Interviewer: What chemical problem does this site pose? These are the starting sequences.

Target, a DUF4296 domain-containing protein from the Bacteroidota/Chlorobiota group: MLRRLTQISLATSLAVSLALVGCSDGDVPDERLVATYADVILIRESMNDTLLVQHKVDSVLTAHSYVREDFEKDLRSMGTNPKLFKSFYDSVSVKLSLMRDTTSP

Starting binder: SRELLRELAEELREERREEGDPLSALEYALKYNYRFQERVLEAEEEDEDEDEDEAEERALRAARAFWDVLLDVIDDPQVSVEELIERIAEAL

Modelled complex:
């Protein structure tokens, strides 16, 4: 009998969605970091002009009260913590799905 | 570990081709790192005598290299998915 992360993930996704409303602990990712990274993804994918993308990324960082150095430090710190990274990855994925769904009414 | 990373990159390229490329480069980077961490955990599980400190140090080195590469190109849209993954694999 093989354990399949995909089957567990489907059931867990339903339960986690309901649980996110009611619980906050030390493994919950920083929402500011999640939101900032998601915005950067959307900017980077939306245009091909490097200078314009760099400028818009700087604007997004400022809008979230980030200096670039602090943003990078937070990503590295989160990214070297396996449980936190998993939570971050999941949160970014959910946020991007919501952002993409609501921008196309 | 470079061979593992290249196998993971090929898996993701096949998924991208089959699904019509729904993910941006930075999304692929997160997914790639997530699957790599799963493969490291699977290897650890199979070798119960492996030193936990050595496994943790390998995981930390990989995570640092991944973020070093990603952050260098985070605001450069000219770096493709394929080039980003290749740079990550070379850094590890």
């Amino acid at each position: 009998m093989l354990r399949r992360l995909t089957q567990i993930s489907l059931a867990t996704s339903l339960a986690v969605s309901l649980a996110l409303v009611g619980c906050s602990d030390g493994d919950v990712p920083d929402e500011r970091l999640v939101a900032t990274y998601a915005d950067v993804i959307l900017i980077r994918e939306s245009m091909n002009d490097t200078l314009l993308v760099q400028h818009k990324v700087d604007s997004v960082l400022t809008a979230h009260s980030y200096v670039r150095e602090d943003f990078e430090k937070d990503l590295r710190s989160m990214g070297t913590n396996p449980k936190l990274f998993k939570s971050f990855y999941d949160s970014v994925s959910v946020k991007l799905s919501l952002m993409r769904d609501t921008t196309s009414p | 570990s470079r061979e593992l990373l290249r196998e993971l990159a090929e898996e993701l390229r096949e998924e991208r081709r089959e699904e019509g490329d729904p993910l941006s480069a930075l999304e692929y980077a997160l997914k790639y790192n997530y699957r790599f961490q799963e493969r490291v955990l699977e290897a650890e599980e199979e070798d119960e005598d492996e030193d936990e400190d050595e496994a943790e140090e390998r995981a930390l080195r990989a995570a640092r290299a991944f973020w070093d590469v990603l952050l260098d190109v985070i605001d450069d849209p000219q770096v493709s998915v394929e080039e980003l993954i290749e740079r990550i694999a070379e850094a590890l």

Designer: The binder has to cover aromatic and aliphatic side chains on the target's helices while accommodating the charged groups around them. Every structure and outcome here is computed, with nothing measured in an experiment.

Interviewer: The first candidate changes the binder with E48P/D51S/L60E/D76E. How does it fare?

Designer: It is predicted to boost binding and becomes the parent sequence. The contacts don't explain why. Binder loop positions 48 and 51 make no lasting contact, and E60 only grazes target T80, where leucine sat against it. Binder E76 keeps a backbone hydrogen bond to target R44 but loses the bond to T50. No single mutation can take the credit.

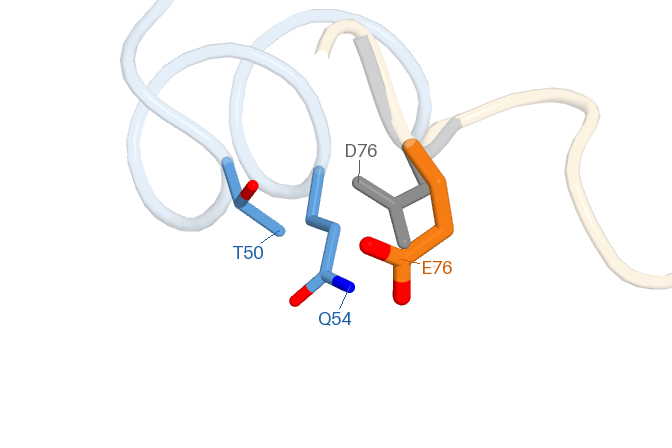
D76E near target T50 and Q54, with the old side chain gray, the new one orange and target residues blue. Dashes in these pictures mark polar contacts in a single prediction; a bond that most other predictions lack is treated as absent in the text.

Interviewer: What about S24E/L26E/P77Y/V79F?

Designer: This is expected to reduce affinity sharply, and no reliable bound arrangement emerges. In the parent sequence, binder S24 lies against target E45, and L26 against I41 and R44. Glutamates there could bring charge repulsion and bury a charge. The new aromatics might also disturb the binder loop that meets target N48, T50, V53 and R44.

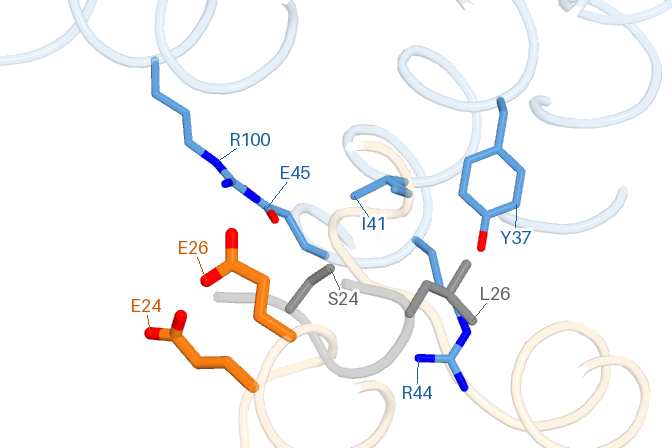
L26E and S24E laid onto the earlier design's pose, with target Y37, I41, R44, E45 and R100.

Interviewer: And L26P alone?

Designer: Proline here is predicted to diminish binding. It still meets target I41 and R44, and adds a backbone hydrogen bond to Y37. Its small ring may cover that surface less well than leucine, or strain the binder's second helix.

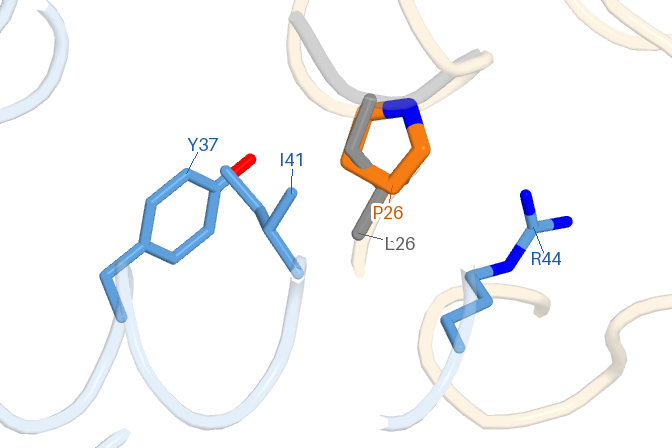
L26P with target Y37, I41 and R44.

Interviewer: How does E60D/I74P do?

Designer: A large reduction in affinity is expected, with no trustworthy placement of the binder. Binder E60 hardly reaches target T80, whereas I74 rests against Y37 and V40 and hydrogen-bonds to R44 through its backbone. Proline distorting the end of the third helix is the likelier cause, though it isn't isolated.

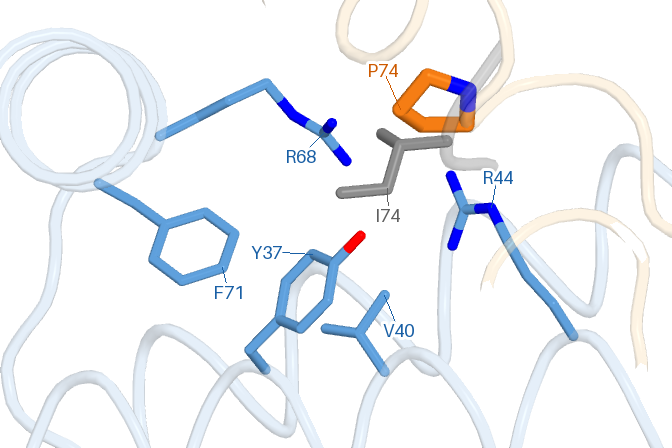
I74P with target Y37, V40, R44, R68 and F71.

Interviewer: What happens with N33S/L71I/E76D/Q78D?

Designer: The set is predicted to diminish binding. Binder position 33 still touches target F85, and 76 keeps its backbone bond to R44. Binder I71 adds target L75 to its neighbors E72 and R76, while position 78 trades a hydrogen bond to the target's N48 backbone for one to T50. These modest shifts reveal no clear culprit.

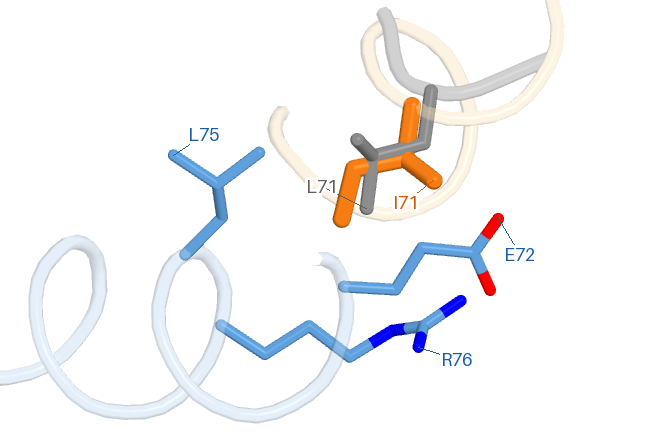
L71I with target E72, L75 and R76.

Interviewer: And Y34F/W67L?

Designer: Together they are expected to reduce affinity greatly. Binder Y34 lies against target F85, K86 and Y89, but phenylalanine retains only K86. Binder W67, in the third helix, spans target L75, M78, G79 and F85, while leucine reaches just R76 and G79. Both positions let go of F85, which suggests that the hydrophobic patch is poorly covered.

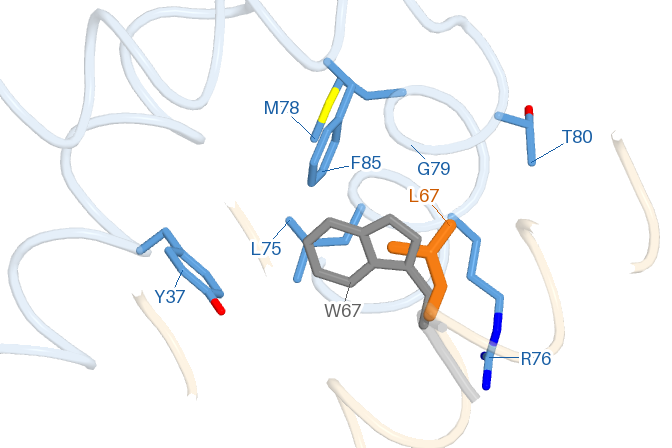
W67L with target Y37, L75, R76, M78, G79, T80 and F85.

Interviewer: What does S24Y/Q78K do?

Designer: It is predicted to diminish binding substantially. Binder Y24 extends beyond target E45 to I41, L42, L96 and R100, and K78 still hydrogen-bonds to N48. However, binder E27 loses target I41, and binder A63 loses T80. The tyrosine may gain its contacts by displacing others, although the lysine could also contribute.

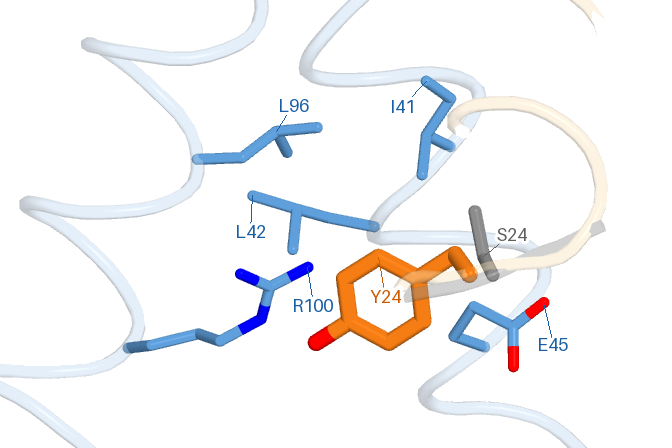
S24Y with target I41, L42, E45, L96 and R100.

Interviewer: How about L5V/I74M?

Designer: This pair is expected to enhance affinity, and both mutations enter the parent sequence. Binder position 5, in the first helix, stays clear of the target. Binder M74 keeps target V40 and reaches F71, giving up Y37 and the backbone bond to R44. A flexible, unbranched side chain may fit this hydrophobic spot better, but its effect isn't separated from L5V.

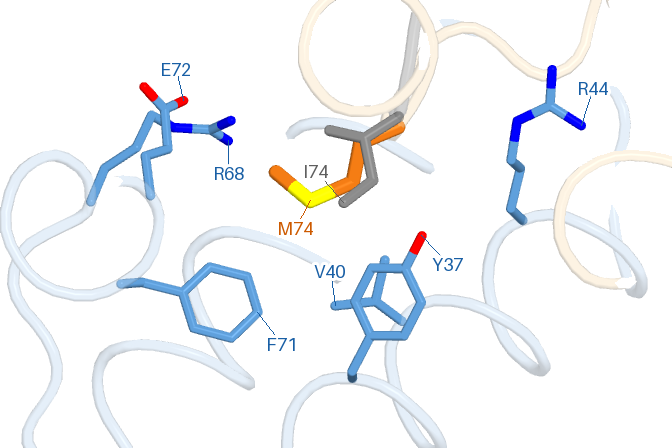
I74M with target Y37, V40, R44, R68, F71 and E72.

Interviewer: And K31R?

Designer: Arginine is predicted to boost binding, so it is carried forward. By now lysine, in the binder's second helix, only brushes target Y89, and arginine does the same. The charge is preserved, and the contacts leave the gain unexplained.

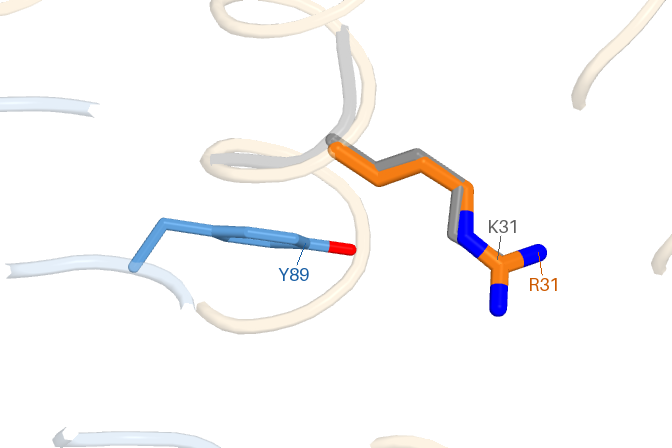
K31R with target Y89.

Interviewer: What comes of A25V/L26P?

Designer: A steep reduction in affinity is expected. Binder position 25 skims target R44 before and after, and P26 again meets I41 and R44 and bonds to Y37. Further away, binder V79 loses its backbone hydrogen bond to R44. Valine and proline both favor helices less than the residues they replace, so this segment may shift.

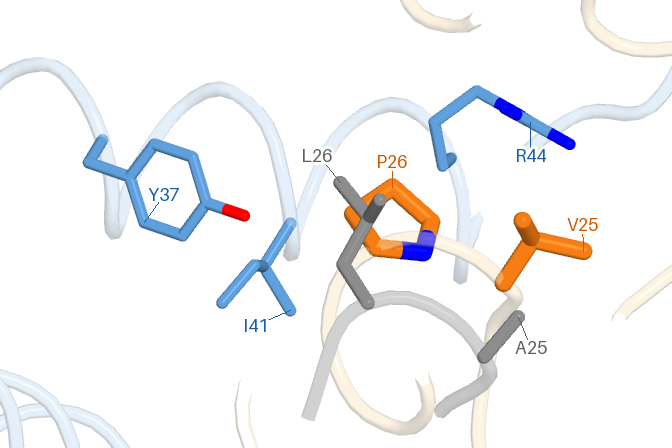
L26P and A25V with target Y37, I41 and R44.

Interviewer: What about R31V/A63P/W67F/L71T?

Designer: That combination is predicted to diminish binding markedly. Binder V31 sits closer against target Y89, and P63 keeps T80. Binder F67 preserves much of tryptophan's footprint and adds target R76, but misses Y37. Binder T71 keeps target E72 and now hydrogen-bonds to R76. The smaller ring could be responsible, as could a proline within the third helix.

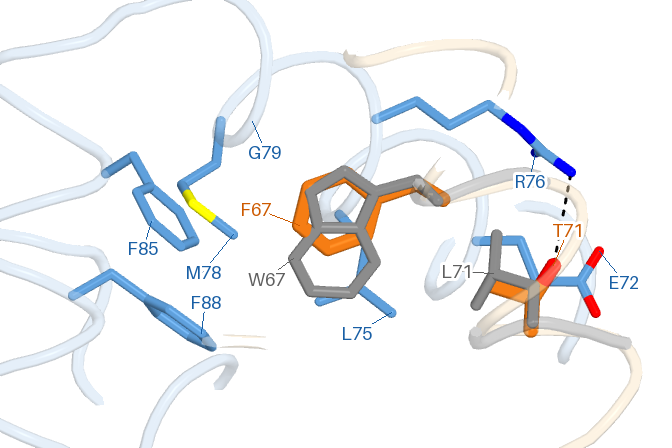
W67F and L71T with target E72, L75, R76, M78, G79, F85 and F88.

Interviewer: And W67L by itself?

Designer: Even alone, it is expected to reduce affinity severely. Leucine loses target Y37, L75, M78 and F85, touching only R76 and G79. Binder L71 picks up target L75, evidently without compensating. The inference is that this patch needs tryptophan's broad ring to bridge it.

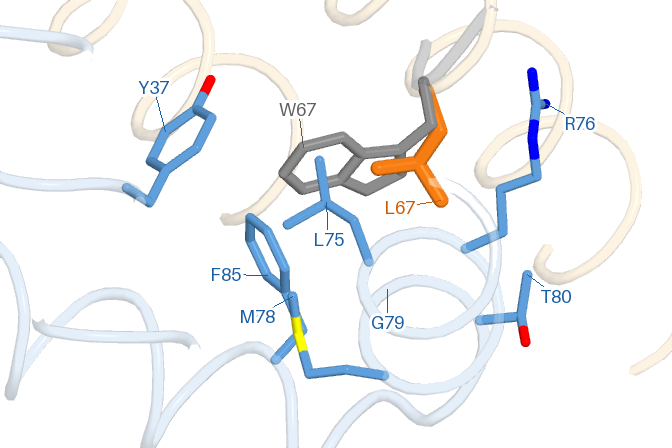
W67L with target Y37, L75, R76, M78, G79, T80 and F85.

Interviewer: How does A25V fare by itself?

Designer: It is predicted to diminish binding strongly. Valine presses against target R44, which alanine scarcely touches, and binder D75 loses target V57. The branched side chain may unsettle its own helix or nudge R44, which bonds to the binder's backbone. This mutation could account for much of the predicted loss with A25V/L26P.

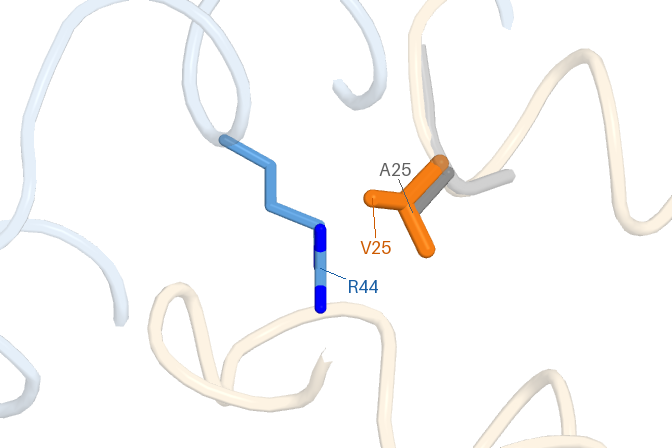
A25V with target R44.

Interviewer: What about A91R?

Designer: The mutation is expected to reduce affinity. Neither side chain at this position in the binder's fourth helix has a persistent target contact, so the interface offers no explanation.

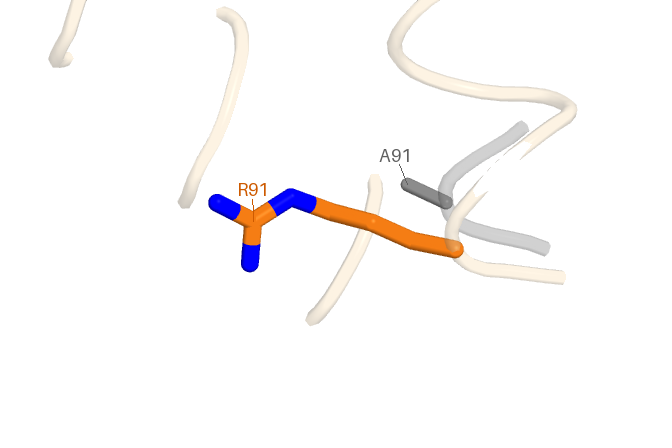
A91R, with no target residue close enough to draw.

Interviewer: And R31E/A63R/L71F/Q78R?

Designer: These are predicted to diminish binding heavily. Binder E31 rests against target Y89, F71 adds L75, and R78 keeps the bond to the N48 backbone. But binder R63 only glances off target G79 and T80, where alanine sat snugly against T80, and binder W67 loses Y37 and G79. Bulkier neighbors may be displacing the tryptophan, though no mutation is isolated.

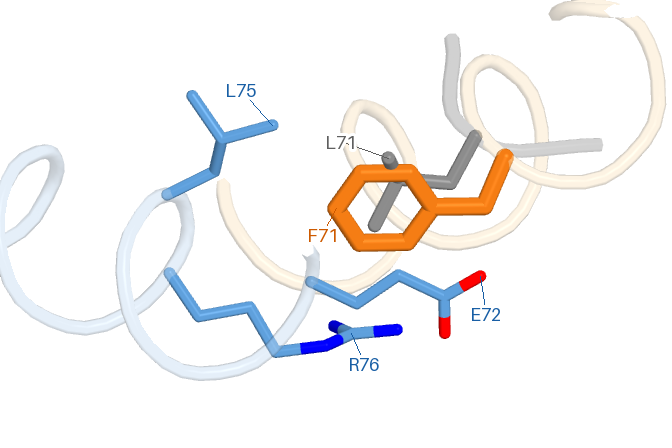
L71F with target E72, L75 and R76.

Interviewer: What does E57R do?

Designer: It is expected to leave affinity about the same, and the parent sequence stays. This position in the binder's third helix doesn't engage the target with either charge, which fits the neutral result.

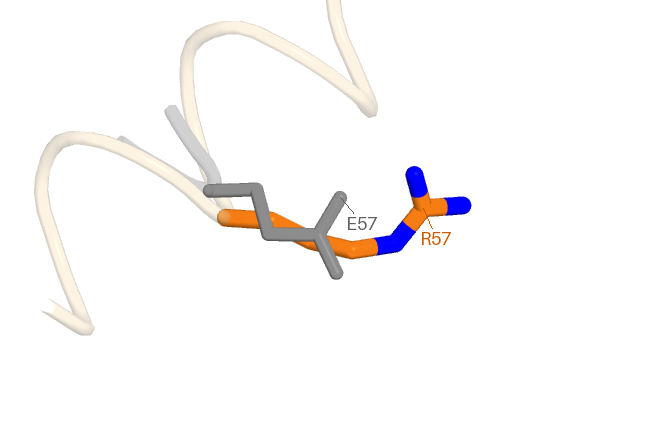
E57R, with no target residue near enough to draw.

Interviewer: Which design comes out best overall?

Designer: The one carrying L5V/K31R/E48P/D51S/L60E/I74M/D76E. It is predicted to bind far better than the starting binder, with a confidently modelled interface.

Final binder: SRELVRELAEELREERREEGDPLSALEYALRYNYRFQERVLEAEEEDPDESEDEAEERAERAARAFWDVLLDVMDEPQVSVEELIERIAEAL

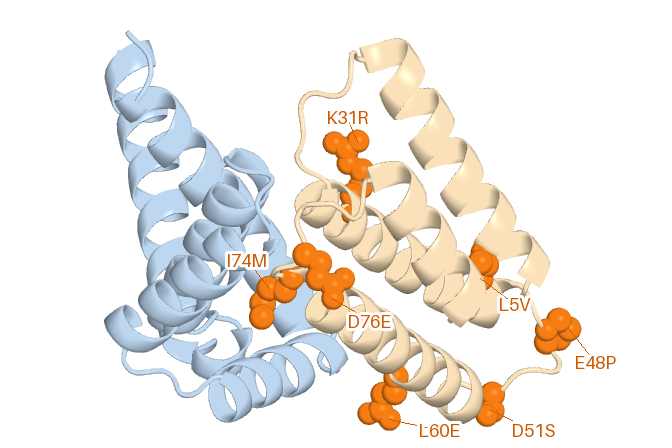
The whole final complex, with the target pale blue, the binder pale orange and side chains that differ from the start as orange spheres.

Interviewer: So what does this target want from a binder?

Designer: The predictions favor a broad hydrophobic center. Tryptophan at binder position 67 has the clearest support, spanning target Y37, L75, M78, G79 and F85. Binder L30 and Y34 cover target F85 and Y89, and L26 covers I41. Methionine at binder 74 reaches target V40 and F71, though its support comes from a paired change. Arginine is favored over lysine at binder 31.

Around that center, the modelled interface matches acids to arginines: binder E27 with target R100, D68 with R76, and D75 with R68. These salt bridges persist but are not tested individually. The backbone at binder V73, E76 and V79 hydrogen-bonds to target R44.

The predictions favor keeping alanine at binder 25 and 91, and avoiding leucine at 67 or proline at 26. Less certainly, since the evidence comes from combined mutations, they disfavor proline at binder 63 or 74 and bulky residues at 24 or 63. Added contacts appear to be of little use when they come at the expense of the existing fit.